# Shaping a nanobody against carboxymuconolactone decarboxylase

The starting design is a nanobody that sits against helices and adjoining loops of its target, carboxymuconolactone decarboxylase. All structures and binding changes here are computed, not measured.

Target: MELSMDKGNKFVEETQSPESAAAWKKQLDEFAPGSSDWVVGAVFGGTYQREGLELRDRQMLNMAALAAMGGVEPQLTGHIKTAVDVAGMSKEEVAECFVHLMPYIGVPKTLAAMRCMKAALEG

Starting design: QLQLVESGGGLVQAGGSMRLSCAASGTVPIHTMGWHRQAPGKQRELVAKISGNGTKYDDSVKGRFTISRDNTKNTVYLQMNSLKVEDTAVYYCAALSLGPGIKEYWGQGTQVTVSS

This is the structural model for those sequences.
């Protein structure tokens, strides 16, 4: 698997505002300089650049994993925004993703995901 | 595969207006569309782009050019007002797909000539 800072930087530029990108990079780099480069190169310039899955598929997997993990509401909220704003999912489709997950993650985590959905789509 | 077809270019006097159109056809998901231009002897440069994250304009065209997109027709438009001689260039439509990986698609270009 290739890891590319150039492709990662372009992906971030096309999917996130400059302000949003700067915020999470600062969070990582403030105490661990250079650590945000791993996210850019390995995630956005790495796994996202593989063949076989479309951006929409990747966002559904990300939302499912984050909803199941719990306790990562900022990340889940951000991925819901990307799914709707960039990956072309409707609000209704995102809600159906969380309903589909309910037998696996339970009602409490489904409700938490719905709160993140409200925050992403109204805030 | 994706095809991009530009239209609307031509000759216009300085101070005039022109609208470029670019229609995308194909099954590839399109996340960003935009316009680049290349003046004689210069490198191709971004003019404007539009995506789910909003719009971005080169500083030299802000306030004069407006990009818009009709998602139902997969078509992007560039309204160019208050044209200047330095806007003379070949204008290329560009589209970007972000999955399954980053792929760029380019049109053939349309000539815009601004005469004094």

Numbering is sequential along each chain. The binder's CDR3 lays Leu96, Leu98 and Ile102 across target Lys7, Lys10, Phe11 and Glu14, and reaches the loop around target Glu51. In CDR2, Lys49 and Lys56 face the acidic patch of target Glu13 and Glu14, while His31 in CDR1 rests on target Val86.

## Around the acidic patch

Q: What happens when P29L, N53G and G101E are combined, one in each CDR?

A: The variant underperforms the starting design in silico and has no reliable predicted placement. Glycine removes the binder side chain that touches target Gln16 and hydrogen-bonds to the Glu14 backbone, but any of the replacements could be responsible.

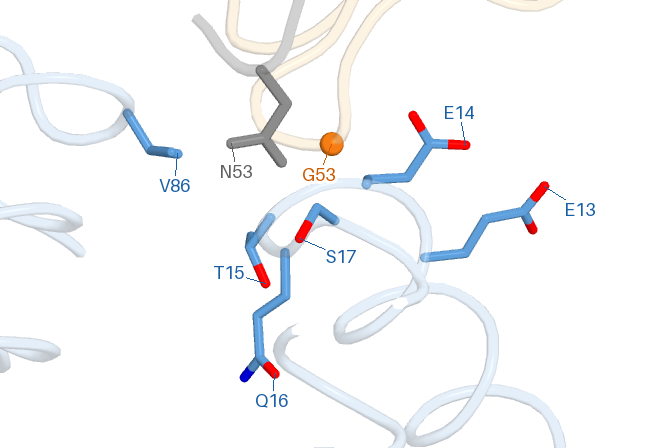
N53G near target Glu14 and Gln16, with the old side chain gray, the new one orange and target residues blue. Throughout, dashed lines are the polar contacts of just the one model drawn; some don't hold up in repeat predictions, and the text doesn't count them.

Q: How do S51N and G52H in CDR2 fare with L98N in CDR3?

A: They are expected to reduce affinity, and the binding mode becomes uncertain. Binder Ser51 and Gly52 only graze the target, whereas Leu98 lies against target Phe11, Glu14 and Leu55. Polar asparagine may suit that largely hydrophobic spot poorly, though its effect is not isolated.

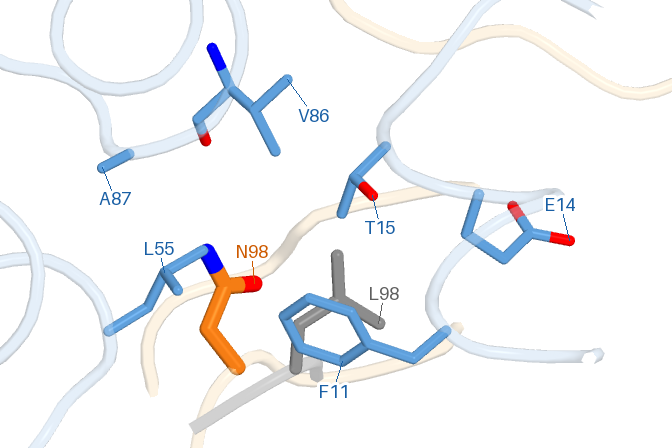
L98N, laid onto the earlier design's pose, near target Phe11, Glu14 and Leu55.

Q: What does K49H do in CDR2?

A: It is computed to be unfavorable, with no dependable model of the complex. Binder Lys49 forms salt bridges with target Glu13 and Glu14. Histidine, shorter and mostly neutral, probably cannot maintain them.

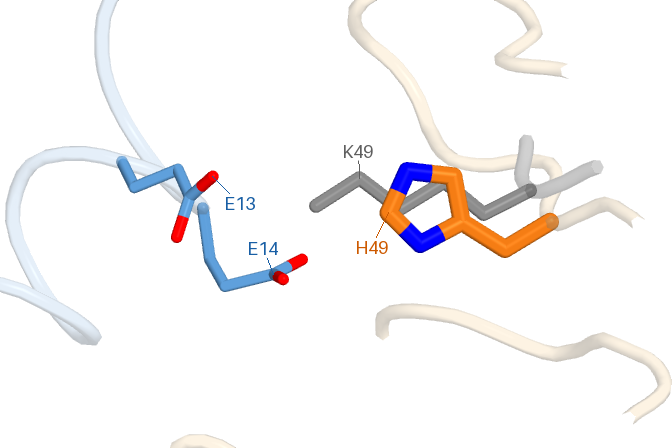
K49H beside target Glu13 and Glu14.

Q: What does T32V do in CDR1?

A: It is expected to enhance affinity and gives the best design so far. A hydrogen bond to target Glu14 gives way to packing, while binder Pro29 and Pro100 gain contacts with target Glu54 and Leu53, respectively. Valine resembles threonine in shape, so the hydroxyl may cost more to strip of water than its bond repays.

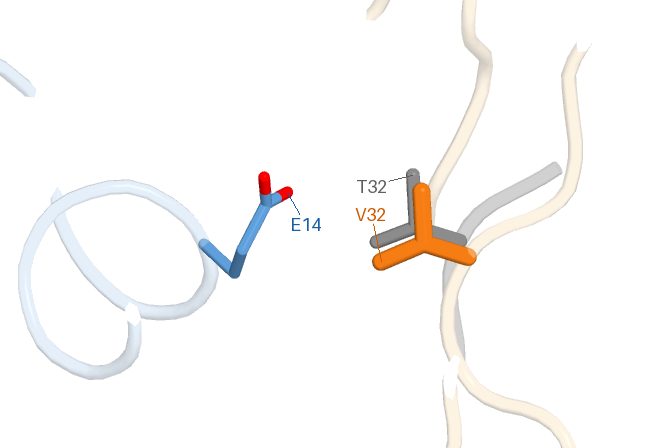
T32V beside target Glu14.

## The Glu51 loop and neighboring helices

Q: With Val32 in place, what follows from P100R in CDR3?

A: This variant outperforms in silico and is carried forward. Arginine keeps proline's packing against target Glu51 and Leu53, hydrogen-bonds to the target backbone at Glu51 and Gly52, and forms a salt bridge with Glu54. A long, positive side chain appears to suit this acidic loop. The backbone bond to target Arg58 passes to binder Gly99.

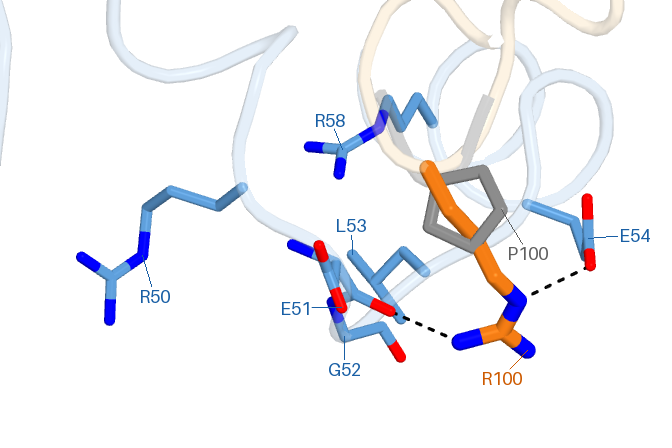
P100R near target Glu51, Gly52, Leu53 and Glu54.

Q: How does V32I in CDR1 compare with the best design so far?

A: It is computed to be unfavorable, so valine stays. Although larger, isoleucine scarcely meets target Glu14. Binder Leu98 also loses Glu14, and Lys49 loses its bridge to target Glu13, though binder Gly52 gains a backbone bond with target Asp85. The extra bulk may shift the fit.

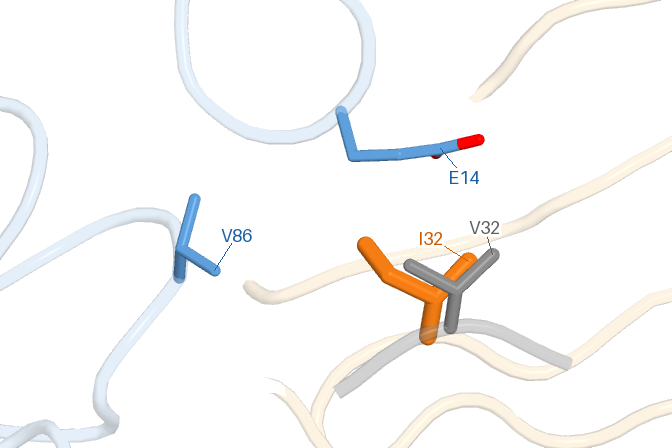
V32I near target Glu14 and Val86.

Q: What is the effect of G101P in CDR3?

A: It is expected to reduce affinity sharply. Proline contacts target Gln49, but glycine's backbone bond with target Tyr48 disappears. So do binder Arg100's bonds to the target backbone and Lys56's bridge to target Glu13. The rigid ring probably blocks a loop shape that glycine allows.

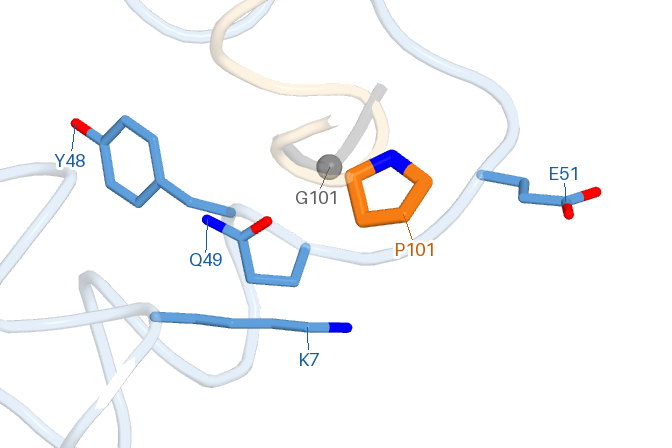
G101P near target Tyr48 and Gln49.

## The surface from Phe11 to Val86

Q: How does G52Y in CDR2 fare with L98F and I102M in CDR3?

A: The set is computed to be about neutral and is not kept. Binder Tyr52 reaches target Thr15, Gln16, Asp85 and Val86, and Phe98 adds target Lys10 and Thr15. However, Met102 gives up target Phe11, and binder Lys56 loses its salt bridge. Gains and losses may cancel.

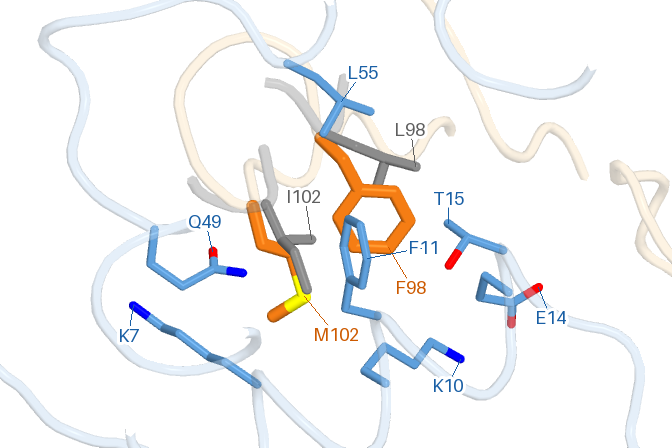
L98F and I102M near target Lys7, Lys10, Phe11 and Glu14.

Q: What comes of the adjacent CDR3 replacements L98W, G99N and R100I?

A: The variant underperforms by a wide margin in silico and cannot be placed with confidence. Isoleucine cannot supply binder Arg100's salt bridge or side-chain hydrogen bonds, and tryptophan may crowd target Phe11. Their contributions cannot be separated from that of G99N.

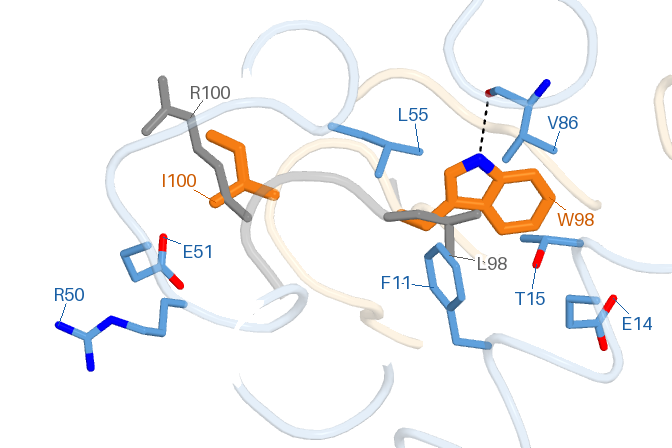
R100I and L98W near target Phe11, Glu14, Glu51 and Leu55.

Q: What does H31I do in CDR1?

A: It is computed to be strongly unfavorable, leaving no trustworthy binding mode. In the best design so far, His31 lies against target Leu55 and Val86. Both are hydrophobic, yet isoleucine is no substitute, suggesting that histidine's flat shape or polarity matters.

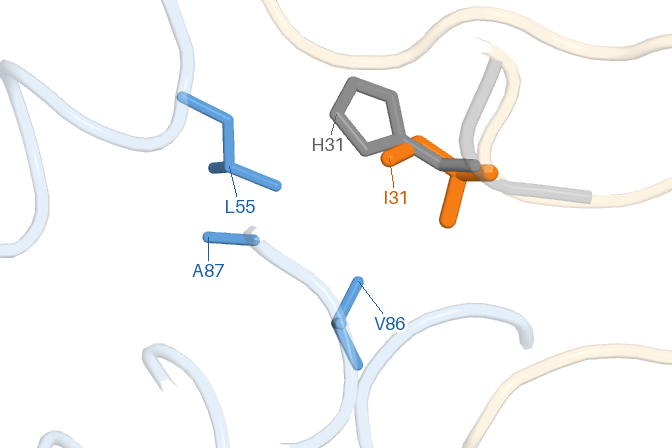
H31I near target Leu55, Val86 and Ala87.

Q: How does G52H in CDR2 combine with L96N and E104Y in CDR3?

A: Together they are expected to reduce affinity greatly. Binder Gly52 and Glu104 hardly engage the target at this stage, while Leu96 covers target Lys10 and Glu14. Losing that nonpolar cover may matter, but without a reliable structure the cause stays open.

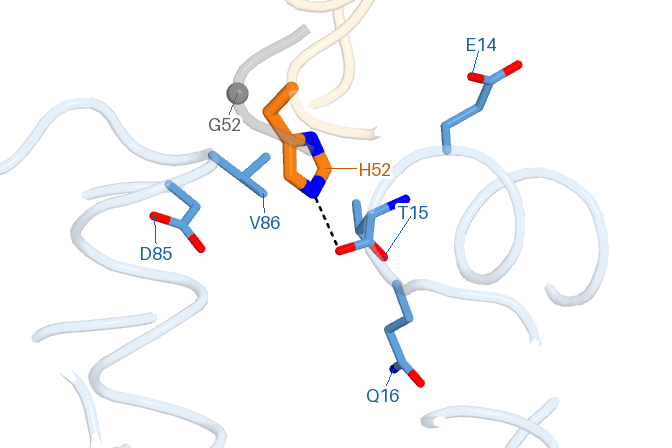
G52H near target Gln16, Asp85 and Val86.

Q: What happens with V28G, N53L and G99S, one in each CDR?

A: The combination is computed to be favorable and becomes the best design so far. Binder Leu53 trades a hydrogen bond to the target Glu14 backbone for broader packing over Glu14, Thr15, Gln16 and Val86. Ser99, which brings a small hydroxyl-bearing side chain, hydrogen-bonds to target Glu54 and the Leu55 backbone in place of glycine's bond to Arg58. Binder position 28 makes no lasting contact before or after. No single replacement can take the credit.

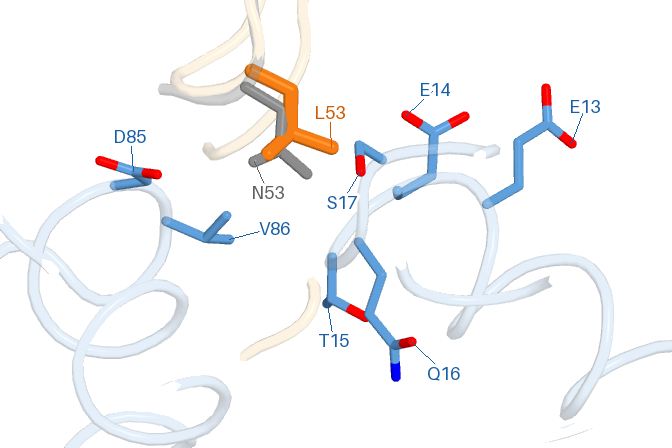
N53L near target Glu14, Thr15, Gln16 and Val86.

## The CDR3 contacts around Gln49

Q: On this new background, how do L98Y, I102W and K103N fare in CDR3?

A: They underperform severely in silico. Tyr98 bonds to the target Tyr48 backbone but leaves Glu14. Trp102 picks up target Glu14 while losing Lys7 and Gln49, including the backbone hydrogen bond. Asn103 gives up the salt bridge to target Glu51. Both the rearranged packing and the lost charge could contribute.

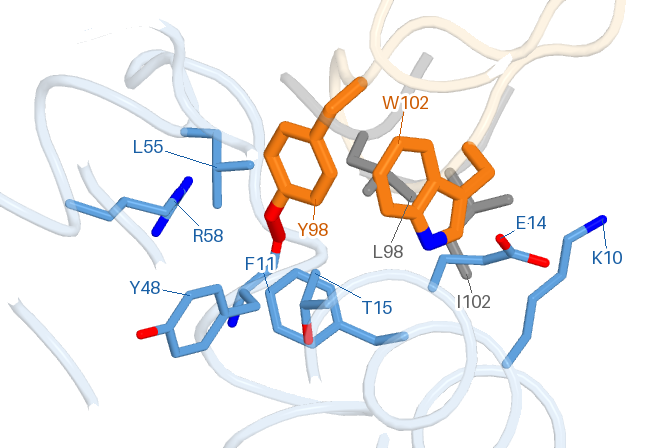
L98Y and I102W near target Lys10, Phe11, Tyr48 and Leu55.

Q: What is the effect of R100S in CDR3?

A: It is expected to reduce affinity. Serine still touches target Glu51 but loses the Glu54 salt bridge and arginine's bonds to the loop backbone. Binder Ser99 and Gly101 gain backbone bonds, which apparently do not make up for arginine's reach and charge.

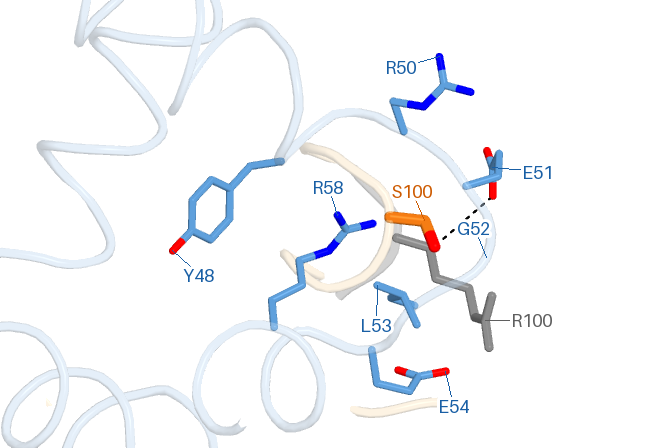
R100S near target Glu51, Gly52 and Glu54.

Q: What does G101H do at the neighboring position?

A: It is computed to be unfavorable. Histidine touches target Gln49 and hydrogen-bonds to Glu51, but binder Lys56, Ser99 and Arg100 each lose an interaction. As with proline, a local gain seems to disturb the wider fit.

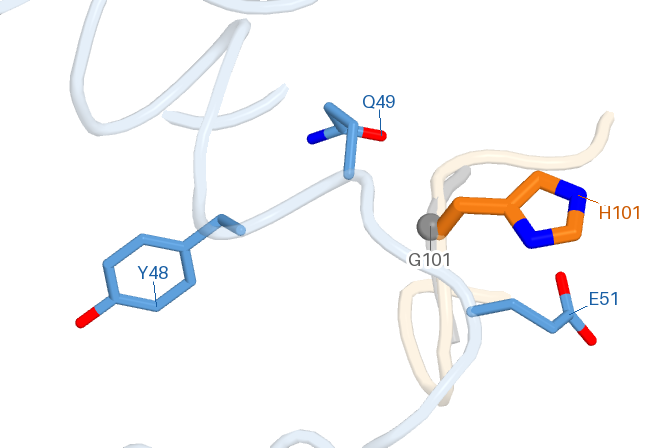
G101H near target Tyr48, Gln49 and Glu51.

Q: How do L98V, S99H and G101S perform together in CDR3?

A: The variant falls far behind the best design so far in silico. The shorter Val98 keeps target Phe11 but loses Glu14, and His99 lacks serine's side-chain bonds to target Glu54 and Leu55. Ser101 gains contacts with target Gln49 and Glu51, while binder His31, Leu53 and Lys56 shed contacts. The cause may be shared among the replacements.

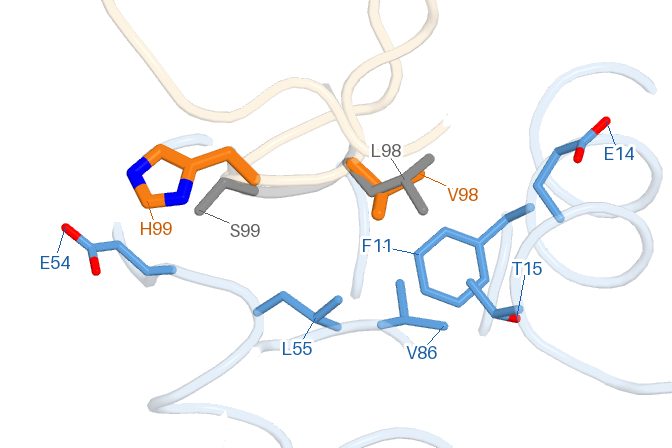
L98V and S99H near target Phe11, Glu14, Glu54 and Leu55.

## The whole interface

The best design overall carries V28G, T32V, N53L, G99S and P100R. It far outperforms the start in silico, with moderate confidence in its predicted interface.

Final design: QLQLVESGGGLVQAGGSMRLSCAASGTGPIHVMGWHRQAPGKQRELVAKISGLGTKYDDSVKGRFTISRDNTKNTVYLQMNSLKVEDTAVYYCAALSLSRGIKEYWGQGTQVTVSS

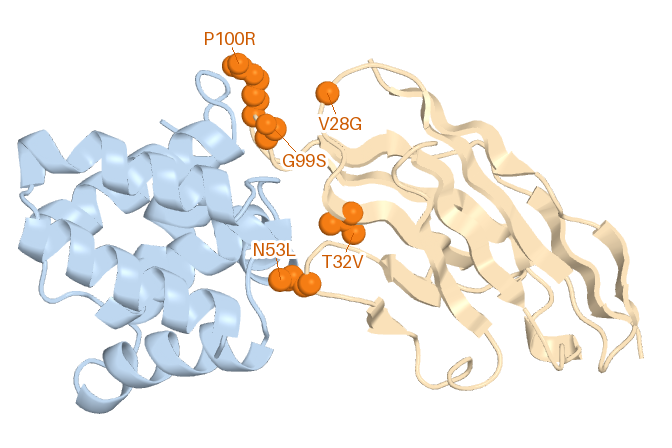
The final complex, with the target pale blue, the binder pale orange and side chains that differ from the start as orange spheres.

Along the target's Lys7 to Thr15 helix, the predictions favor aliphatic binder side chains: compact Val32, alongside Leu53, Leu96, Leu98 and Ile102, although only position 32 is tested alone. Complementary charges surround them, with binder Lys49 and Lys56 at the acidic patch and Glu104 at target Lys10. At the target's Glu51 to Glu54 loop, the favored design offers long, positive Arg100 and Lys103 beside small, hydrogen-bonding Ser99.

The predictions also favor keeping binder His31 against target Leu55 and Val86, and leaving position 101 as glycine. They weigh against extra bulk at 32 and against shorter, uncharged residues at 49 or 100. Larger side chains that add contacts bring no predicted benefit here when they unsettle the surrounding interactions.